# Reading the interface of a minibinder against HxsD

The target is the His-Xaa-Ser system protein HxsD from Paraburkholderia, or possibly one domain of it: MDKEFRIRLLLALQASLLGYVSANIRAVSCGVAGENITVQVVFDGPIAEEDKAAMEEVGSELASHFARELVEMQCIRTDVPQPLRNSTLELLVYQRRE

The starting design is a 92-residue minibinder: SEKRRQIIEVANELYRQLRKDRGPGGFTEEERAAFRKFFELKRENGGKIPSEEVLEEFKRVLKEVIEALKKNPDLLSPEVKALIEELEALIQ

Computed backbone of the complex, before any changes:
Amino acid sequence: MDKEFRIRLLLALQASLLGYVSANIRAVSCGVAGENITVQVVFDGPIAEEDKAAMEEVGSELASHFARELVEMQCIRTDVPQPLRNSTLELLVYQRRE
Amino acid sequence: SEKRRQIIEVANELYRQLRKDRGPGGFTEEERAAFRKFFELKRENGGKIPSEEVLEEFKRVLKEVIEALKKNPDLLSPEVKALIEELEALIQ
């Protein structure tokens, strides 16, 4: 992944997450394959409809920062005390203190 | 073309400004649904500058966005109003 693109992606994702990281989110990470950006959001406990709607809004703003890239938001449930190492992509943006 | 690229860029900026103004949960269901159509169309078009045929679909969806926003005019900041006017001029 190009270094300048990685910086742009991480800054855009950080901006898109402001105000949208609820207490039940354990981690947010992203990865890129070609022109596809995937963002994984890991929840502790059930994923409510309001959580899904909030992440849709995060995904829409992230997409608004890119002309060519396509954004997919994935909401994943991995409850404590299960480890995050199987539930995160290569670029970790947020990790909740446990 | 430049105008077609501007339509997409102004629509993107409109969404970002609205999120900044309103915060989480600030969109009505109609507004959210209309913007969902816009972002889905961008995805279906592969992030490319729309062809002439696809452009008409973008314009239709963006008019739906604008109509939804105007149902709550007291929620529109001066910045958002300016972006709506710019977008309207581009999609006439």

The site centers on a target helix carrying the acidic Glu56, Glu57 and Glu61, the small Ser60, Ala63 and Ser64, and His65. On one side lie the target's Ser16, Gly19 and Tyr20, and on the other its loop from Phe66 to Arg68, followed by Leu70 and Val71 in a strand. The binder faces this surface with its first two helices and their adjoining loops.

All structures and effects described here come from computation, and none has been measured in an experiment. Each step mutates the incumbent, meaning the best design so far. Target residues are always identified as such, and all others belong to the binder.

## The two contact helices and the loop between them

What does F39I, in helix 2, do to the starting design?

It is predicted to be strongly deleterious. Phe39 rests against the target's Ser60, Ala63 and Ser64, whereas the isoleucine variant cannot be placed reliably on the target. These small residues probably form a shallow surface that a flat ring covers better than a shorter, branched side chain.

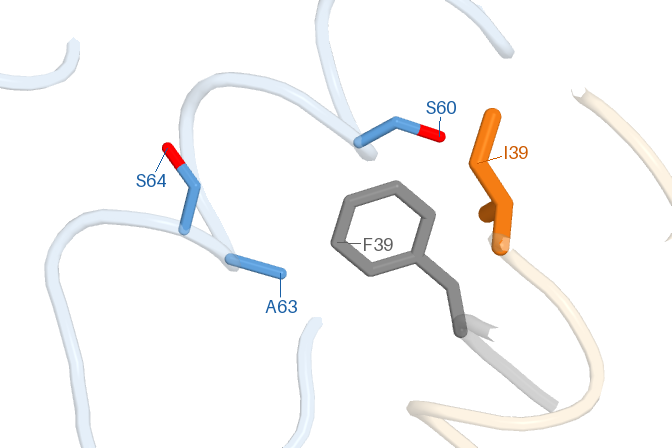
F39I is shown with target Ser60, Ala63 and Ser64, with the old side chain in gray, the new one in orange and the target's residues in blue. Dashes in these pictures mark polar contacts in a single prediction; the discussion ignores those that don't recur across predictions.

How does R32N, earlier in the same helix, fare?

The prediction is strongly deleterious. Arg32 forms a salt bridge with target Glu57, and with asparagine no dependable binding mode emerges. Being short and uncharged, asparagine presumably cannot replace that pairing.

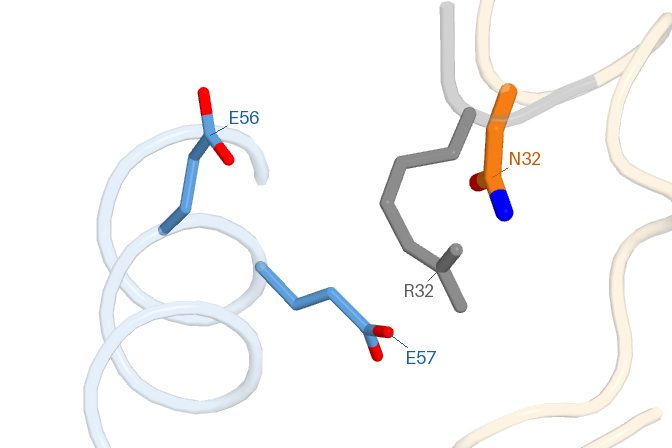
R32N is shown beside target Glu56 and Glu57.

What follows from Y15N in helix 1?

This mutation is also predicted to be strongly deleterious. Tyr15 lies against the target's Ser60 and Glu61, while the variant's placement is uncertain. A small amide probably covers too little of the target helix.

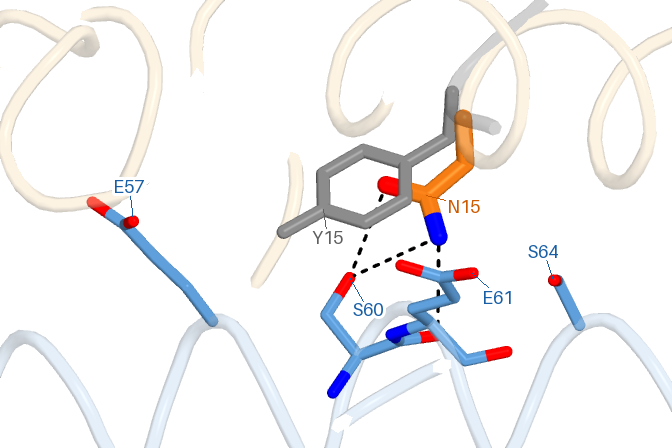
Y15N appears with target Glu57, Ser60, Glu61 and Ser64.

What is the effect of P24F, in the loop joining the two helices?

It is predicted to be highly deleterious. Pro24 nestles against the target's Gly19 and Tyr20, and the phenylalanine variant has no well-defined position on the target. The larger ring may not fit, or the loop may need proline's restricted backbone to hold its shape.

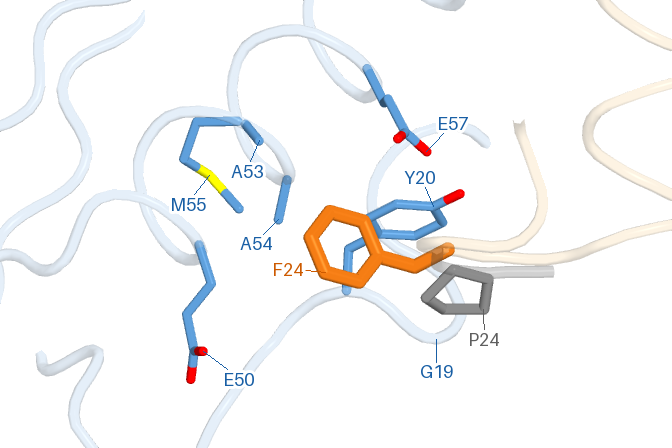
The P24F variant is laid onto the earlier design's pose, near target residues including Gly19, Tyr20 and Glu57.

## Helix 2 and the loop that follows it

How does the design respond to G47K, in the loop after helix 2?

The mutation is predicted to be neutral. Gly47 only grazes the target's Ala67, Arg68 and Leu70. Lysine settles against that leucine, and Lys42 gains a hydrogen bond to the backbone of target Phe66. The added contacts bring no clear advantage, so the incumbent stays.

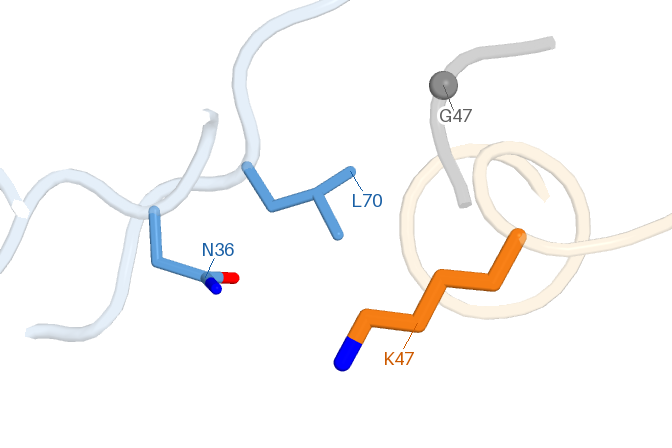
G47K is shown with target Asn36 and Leu70, with the old binder laid onto the new pose.

What happens with F39E in helix 2?

A deleterious effect is predicted, though a smaller one than for isoleucine. The ring that covers target Ser60, Ala63 and Ser64 is gone, and the complex again becomes uncertain. Since both a hydrophobic and a charged replacement fall short, the aromatic shape seems to matter.

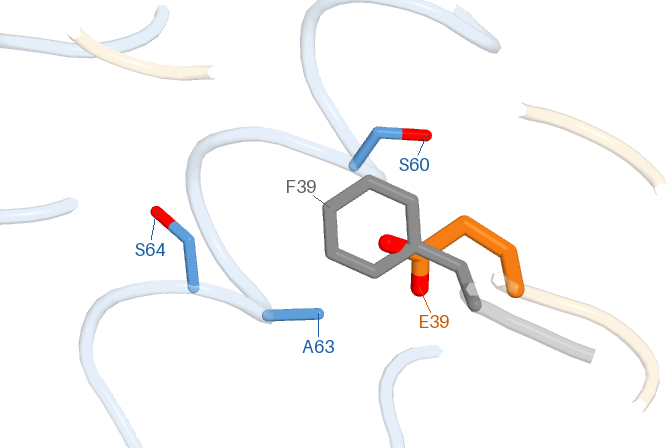
F39E appears with target Ser60, Ala63 and Ser64.

What do Y15I in helix 1 and R43N in helix 2 do together?

The pair is predicted to be strongly deleterious. In the incumbent, Tyr15 covers target Ser60 and Glu61, and Arg43 hydrogen-bonds to the backbone of target Val71. The variant yields no trustworthy arrangement. Both side chains become shorter, but the loss cannot be assigned to either alone.

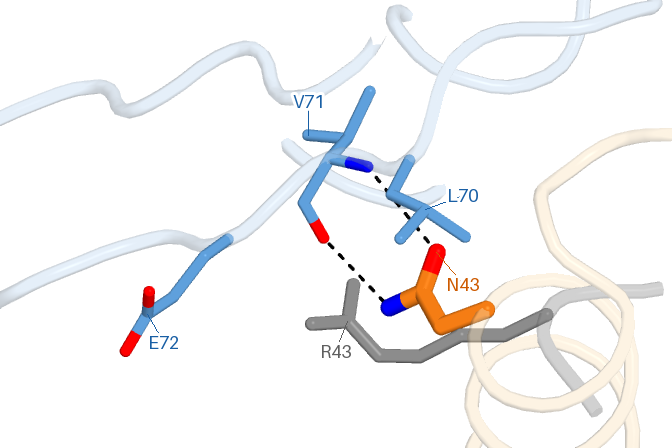
R43N is shown beside target Leu70, Val71 and Glu72.

What comes of K48E, a charge reversal in the loop after helix 2?

It is predicted to be beneficial, and the variant becomes the incumbent. Lys48 has no lasting contact with the target, whereas Glu48 forms a salt bridge with target Arg68. Lys42 also gains a hydrogen bond to the backbone of target Phe66. That bond appears with the neutral G47K too, so the new charge pair is the likelier explanation.

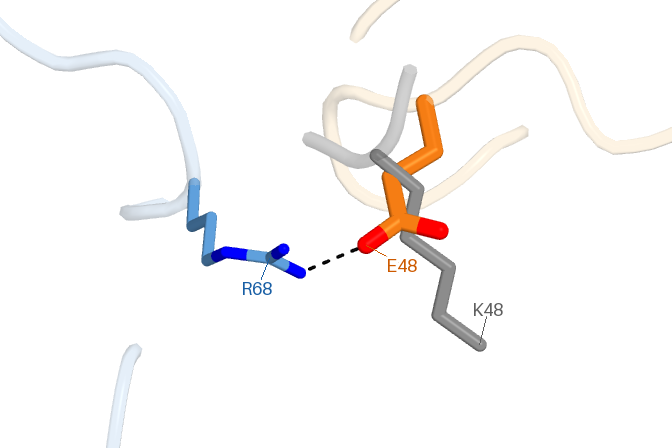
K48E is shown with target Arg68.

How do R43K in helix 2 and P50S in the following loop fare as a pair?

Together they are predicted to be beneficial, and both are carried forward. Position 43 trades its hydrogen bond to the backbone of target Val71 for packing against target Leu70, plausibly through lysine's hydrocarbon stem. Position 50 has no steady contact before or after. Elsewhere, new hydrogen bonds link Tyr15 to the backbone of target Glu57 and Arg19 to target Tyr20. Neither mutation can be credited separately.

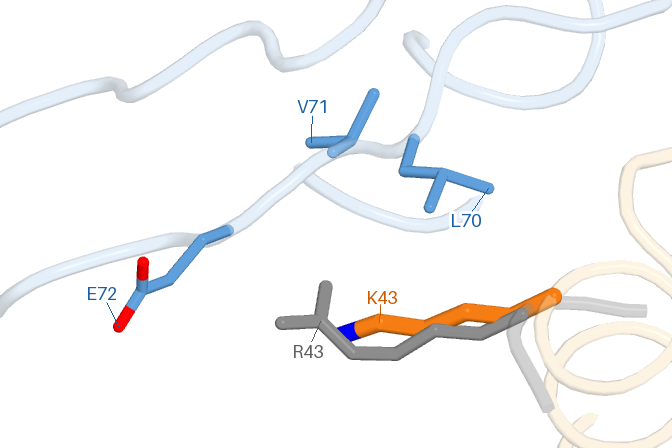
R43K appears with target Leu70, Val71 and Glu72.

## The face of helix 1

What does Y15N do in this updated incumbent?

Again the prediction is strongly deleterious. Tyr15 now bonds to the backbone of target Glu57 as well as covering target Ser60 and Glu61, and the asparagine variant cannot be positioned with confidence. The gains elsewhere apparently do not make up for the ring.

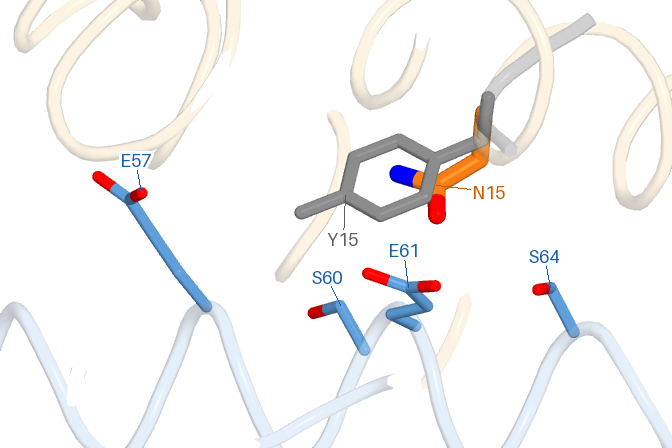
Y15N is shown among target Glu57, Ser60, Glu61 and Ser64.

How does R19Q, one turn along the helix, turn out?

It is predicted to be deleterious. Arg19 forms a salt bridge with target Glu61 and hydrogen-bonds to the target's Tyr20 and the backbone of its Ser16 and Glu57. Glutamine keeps the bond to target Tyr20 and still touches target Glu61, but loses the salt bridge and backbone bonds. Tyr15 also loses its backbone bond, and Arg36 its packing against target Glu56. Both charge and reach probably count here.

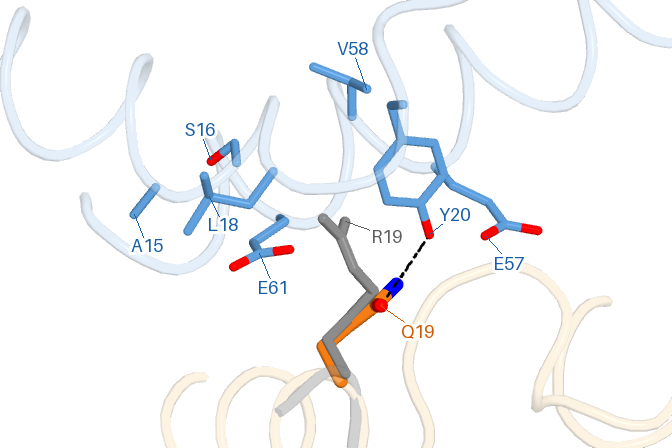
R19Q is shown with target residues including Ser16, Tyr20, Glu57 and Glu61.

What is the result of R16H in the same helix?

A strongly deleterious effect is predicted. Arg16 lies along the target's Ser64 and His65 and hydrogen-bonds to the backbone of that serine. With histidine, no reliable complex is obtained. The shorter, mostly uncharged ring may be unable to span the same distance.

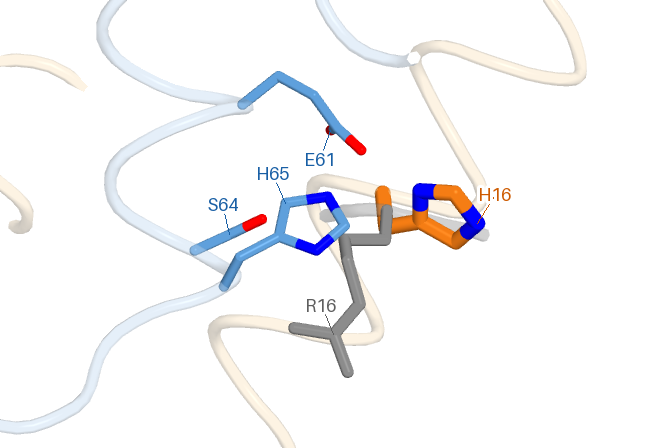
R16H appears beside target Glu61, Ser64 and His65.

## The flanking loops and helix 3

What does G46D do in the loop after helix 2?

It is predicted to be deleterious. Glycine and aspartate both only brush the target's Ala67 and Arg68, so the contacts do not explain the result. Unlike Glu48, this acid forms no salt bridge, and the loop may prefer glycine's backbone freedom.

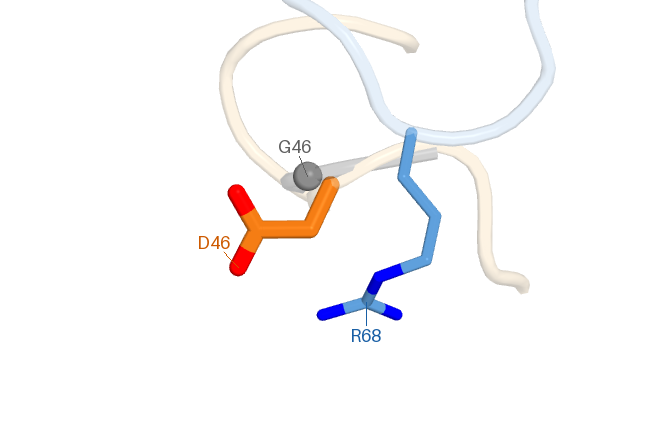
G46D is shown near target Arg68.

How does F27K, in the loop between helices 1 and 2, compare with the incumbent?

The prediction is neutral, and the mutation is not kept. Phe27 skims target Glu57, while lysine forms a salt bridge with it. Tyr15 gains contacts with target Glu57 and Ser64. Arg19 picks up a bond to the backbone of target Ala15 but lets go of target Tyr20 and the backbone of target Glu57. These gains and losses may cancel.

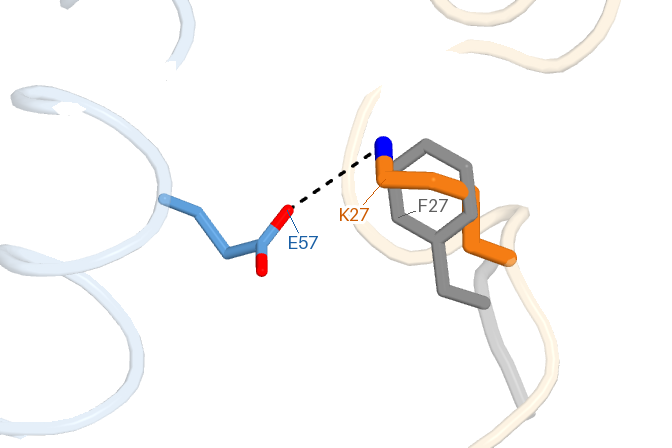
F27K appears with target Glu57.

What is the effect of L69A in helix 3?

It is predicted to be beneficial and passes into the incumbent. Neither leucine nor alanine makes steady contact with the target. However, Arg16 gains packing against target Glu61 and a further hydrogen bond to target Ser64, while Arg19 gains packing against target Ser16 and loses its bond to the backbone of target Glu57. The smaller side chain may act indirectly, letting helix 1 settle differently.

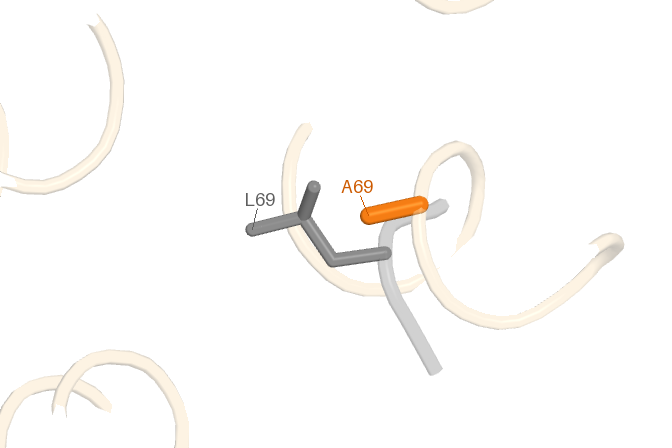
L69A is shown with no target residue close enough to be drawn.

## Around the target's Glu57

What does Y15N do with Ala69 in place?

It is once more predicted to be strongly deleterious. Asparagine touches target Ser64 in place of tyrosine's contacts with target Glu57, Ser60 and Glu61. The backbone of Gly25 gains a hydrogen bond to target Tyr20, but Arg16 and Arg19 lose the contacts gained in the previous step. This suggests that the ring also helps to seat its neighbors.

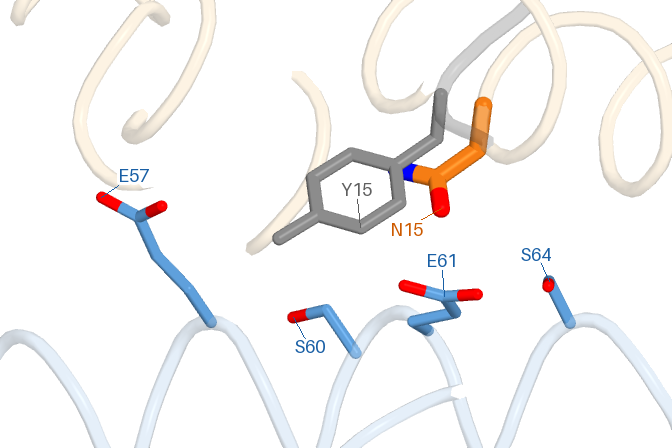
Y15N is drawn with target Glu57, Ser60, Glu61 and Ser64.

How does the design respond to R32K in helix 2?

The mutation is predicted to be deleterious. Arg32 pairs with target Glu57, whereas lysine finds no stable partner, and Arg16 loses a hydrogen bond to target Ser64. Taken with R32N, this suggests a need for arginine's length and broad guanidinium group as well as its charge.

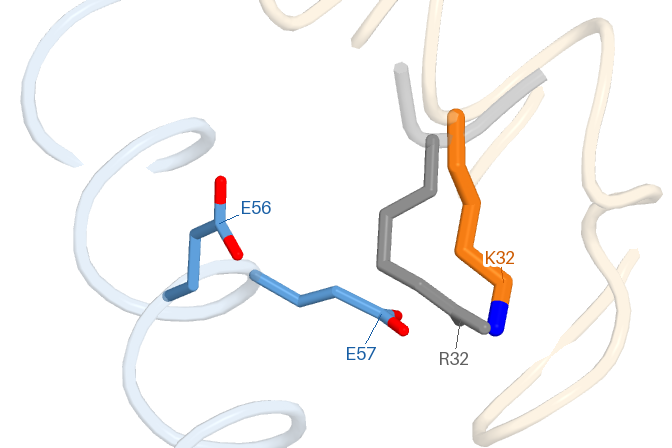
R32K is shown with target Glu56 and Glu57.

What follows from G25N, in the loop between helices 1 and 2?

The predicted effect is deleterious. Both residues make only glancing contact with target Glu57, which explains little, although Arg16 again loses a hydrogen bond to target Ser64. Replacing glycine may alter the turn and shift helix 1.

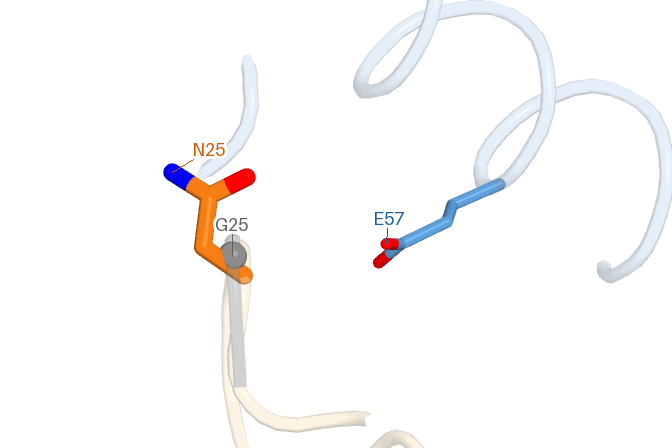
G25N appears near target Glu57.

## The whole interface

The best design carries R43K, K48E, P50S and L69A. It is predicted to be far better than the start, and its interface is modelled with confidence.

Its sequence is: SEKRRQIIEVANELYRQLRKDRGPGGFTEEERAAFRKFFELKKENGGEISSEEVLEEFKRVLKEVIEAAKKNPDLLSPEVKALIEELEALIQ

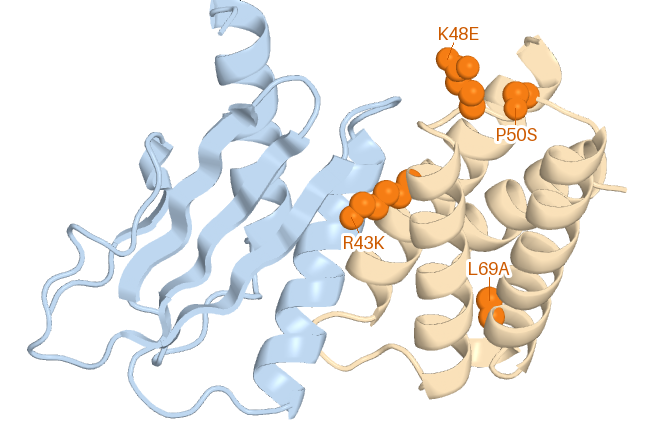
The final complex is shown with the target in pale blue, the binder in pale orange and the side chains that differ from the start as orange spheres.

The predictions favor a binder that lays two aromatic rings on the target helix: Tyr15 over target Ser60 and Glu61, and Phe39 over target Ser60, Ala63 and Ser64. Around them, they favor long arginine side chains, with Arg16 bonding to target Ser64, Arg19 pairing with target Glu61 and Arg32 with target Glu57. Asn12, Arg36 and Lys42 add polar contacts, though no step tests them.

At the edges, the predictions favor a compact Pro24 against target Gly19 and Tyr20, and an acid at position 48 facing target Arg68. Lys43 beside target Leu70 is supported only in combination with Ser50, and a small Ala69 appears to help from outside the interface.

They disfavor removing either ring, shortening the arginines at 16, 19 and 32, putting a bulky ring at 24, and exchanging the loop glycines at 25 and 46 for asparagine and aspartate, respectively. Lysines at 27 and 47 add contacts without a predicted gain, so a new contact is best judged by its effect on the whole interface.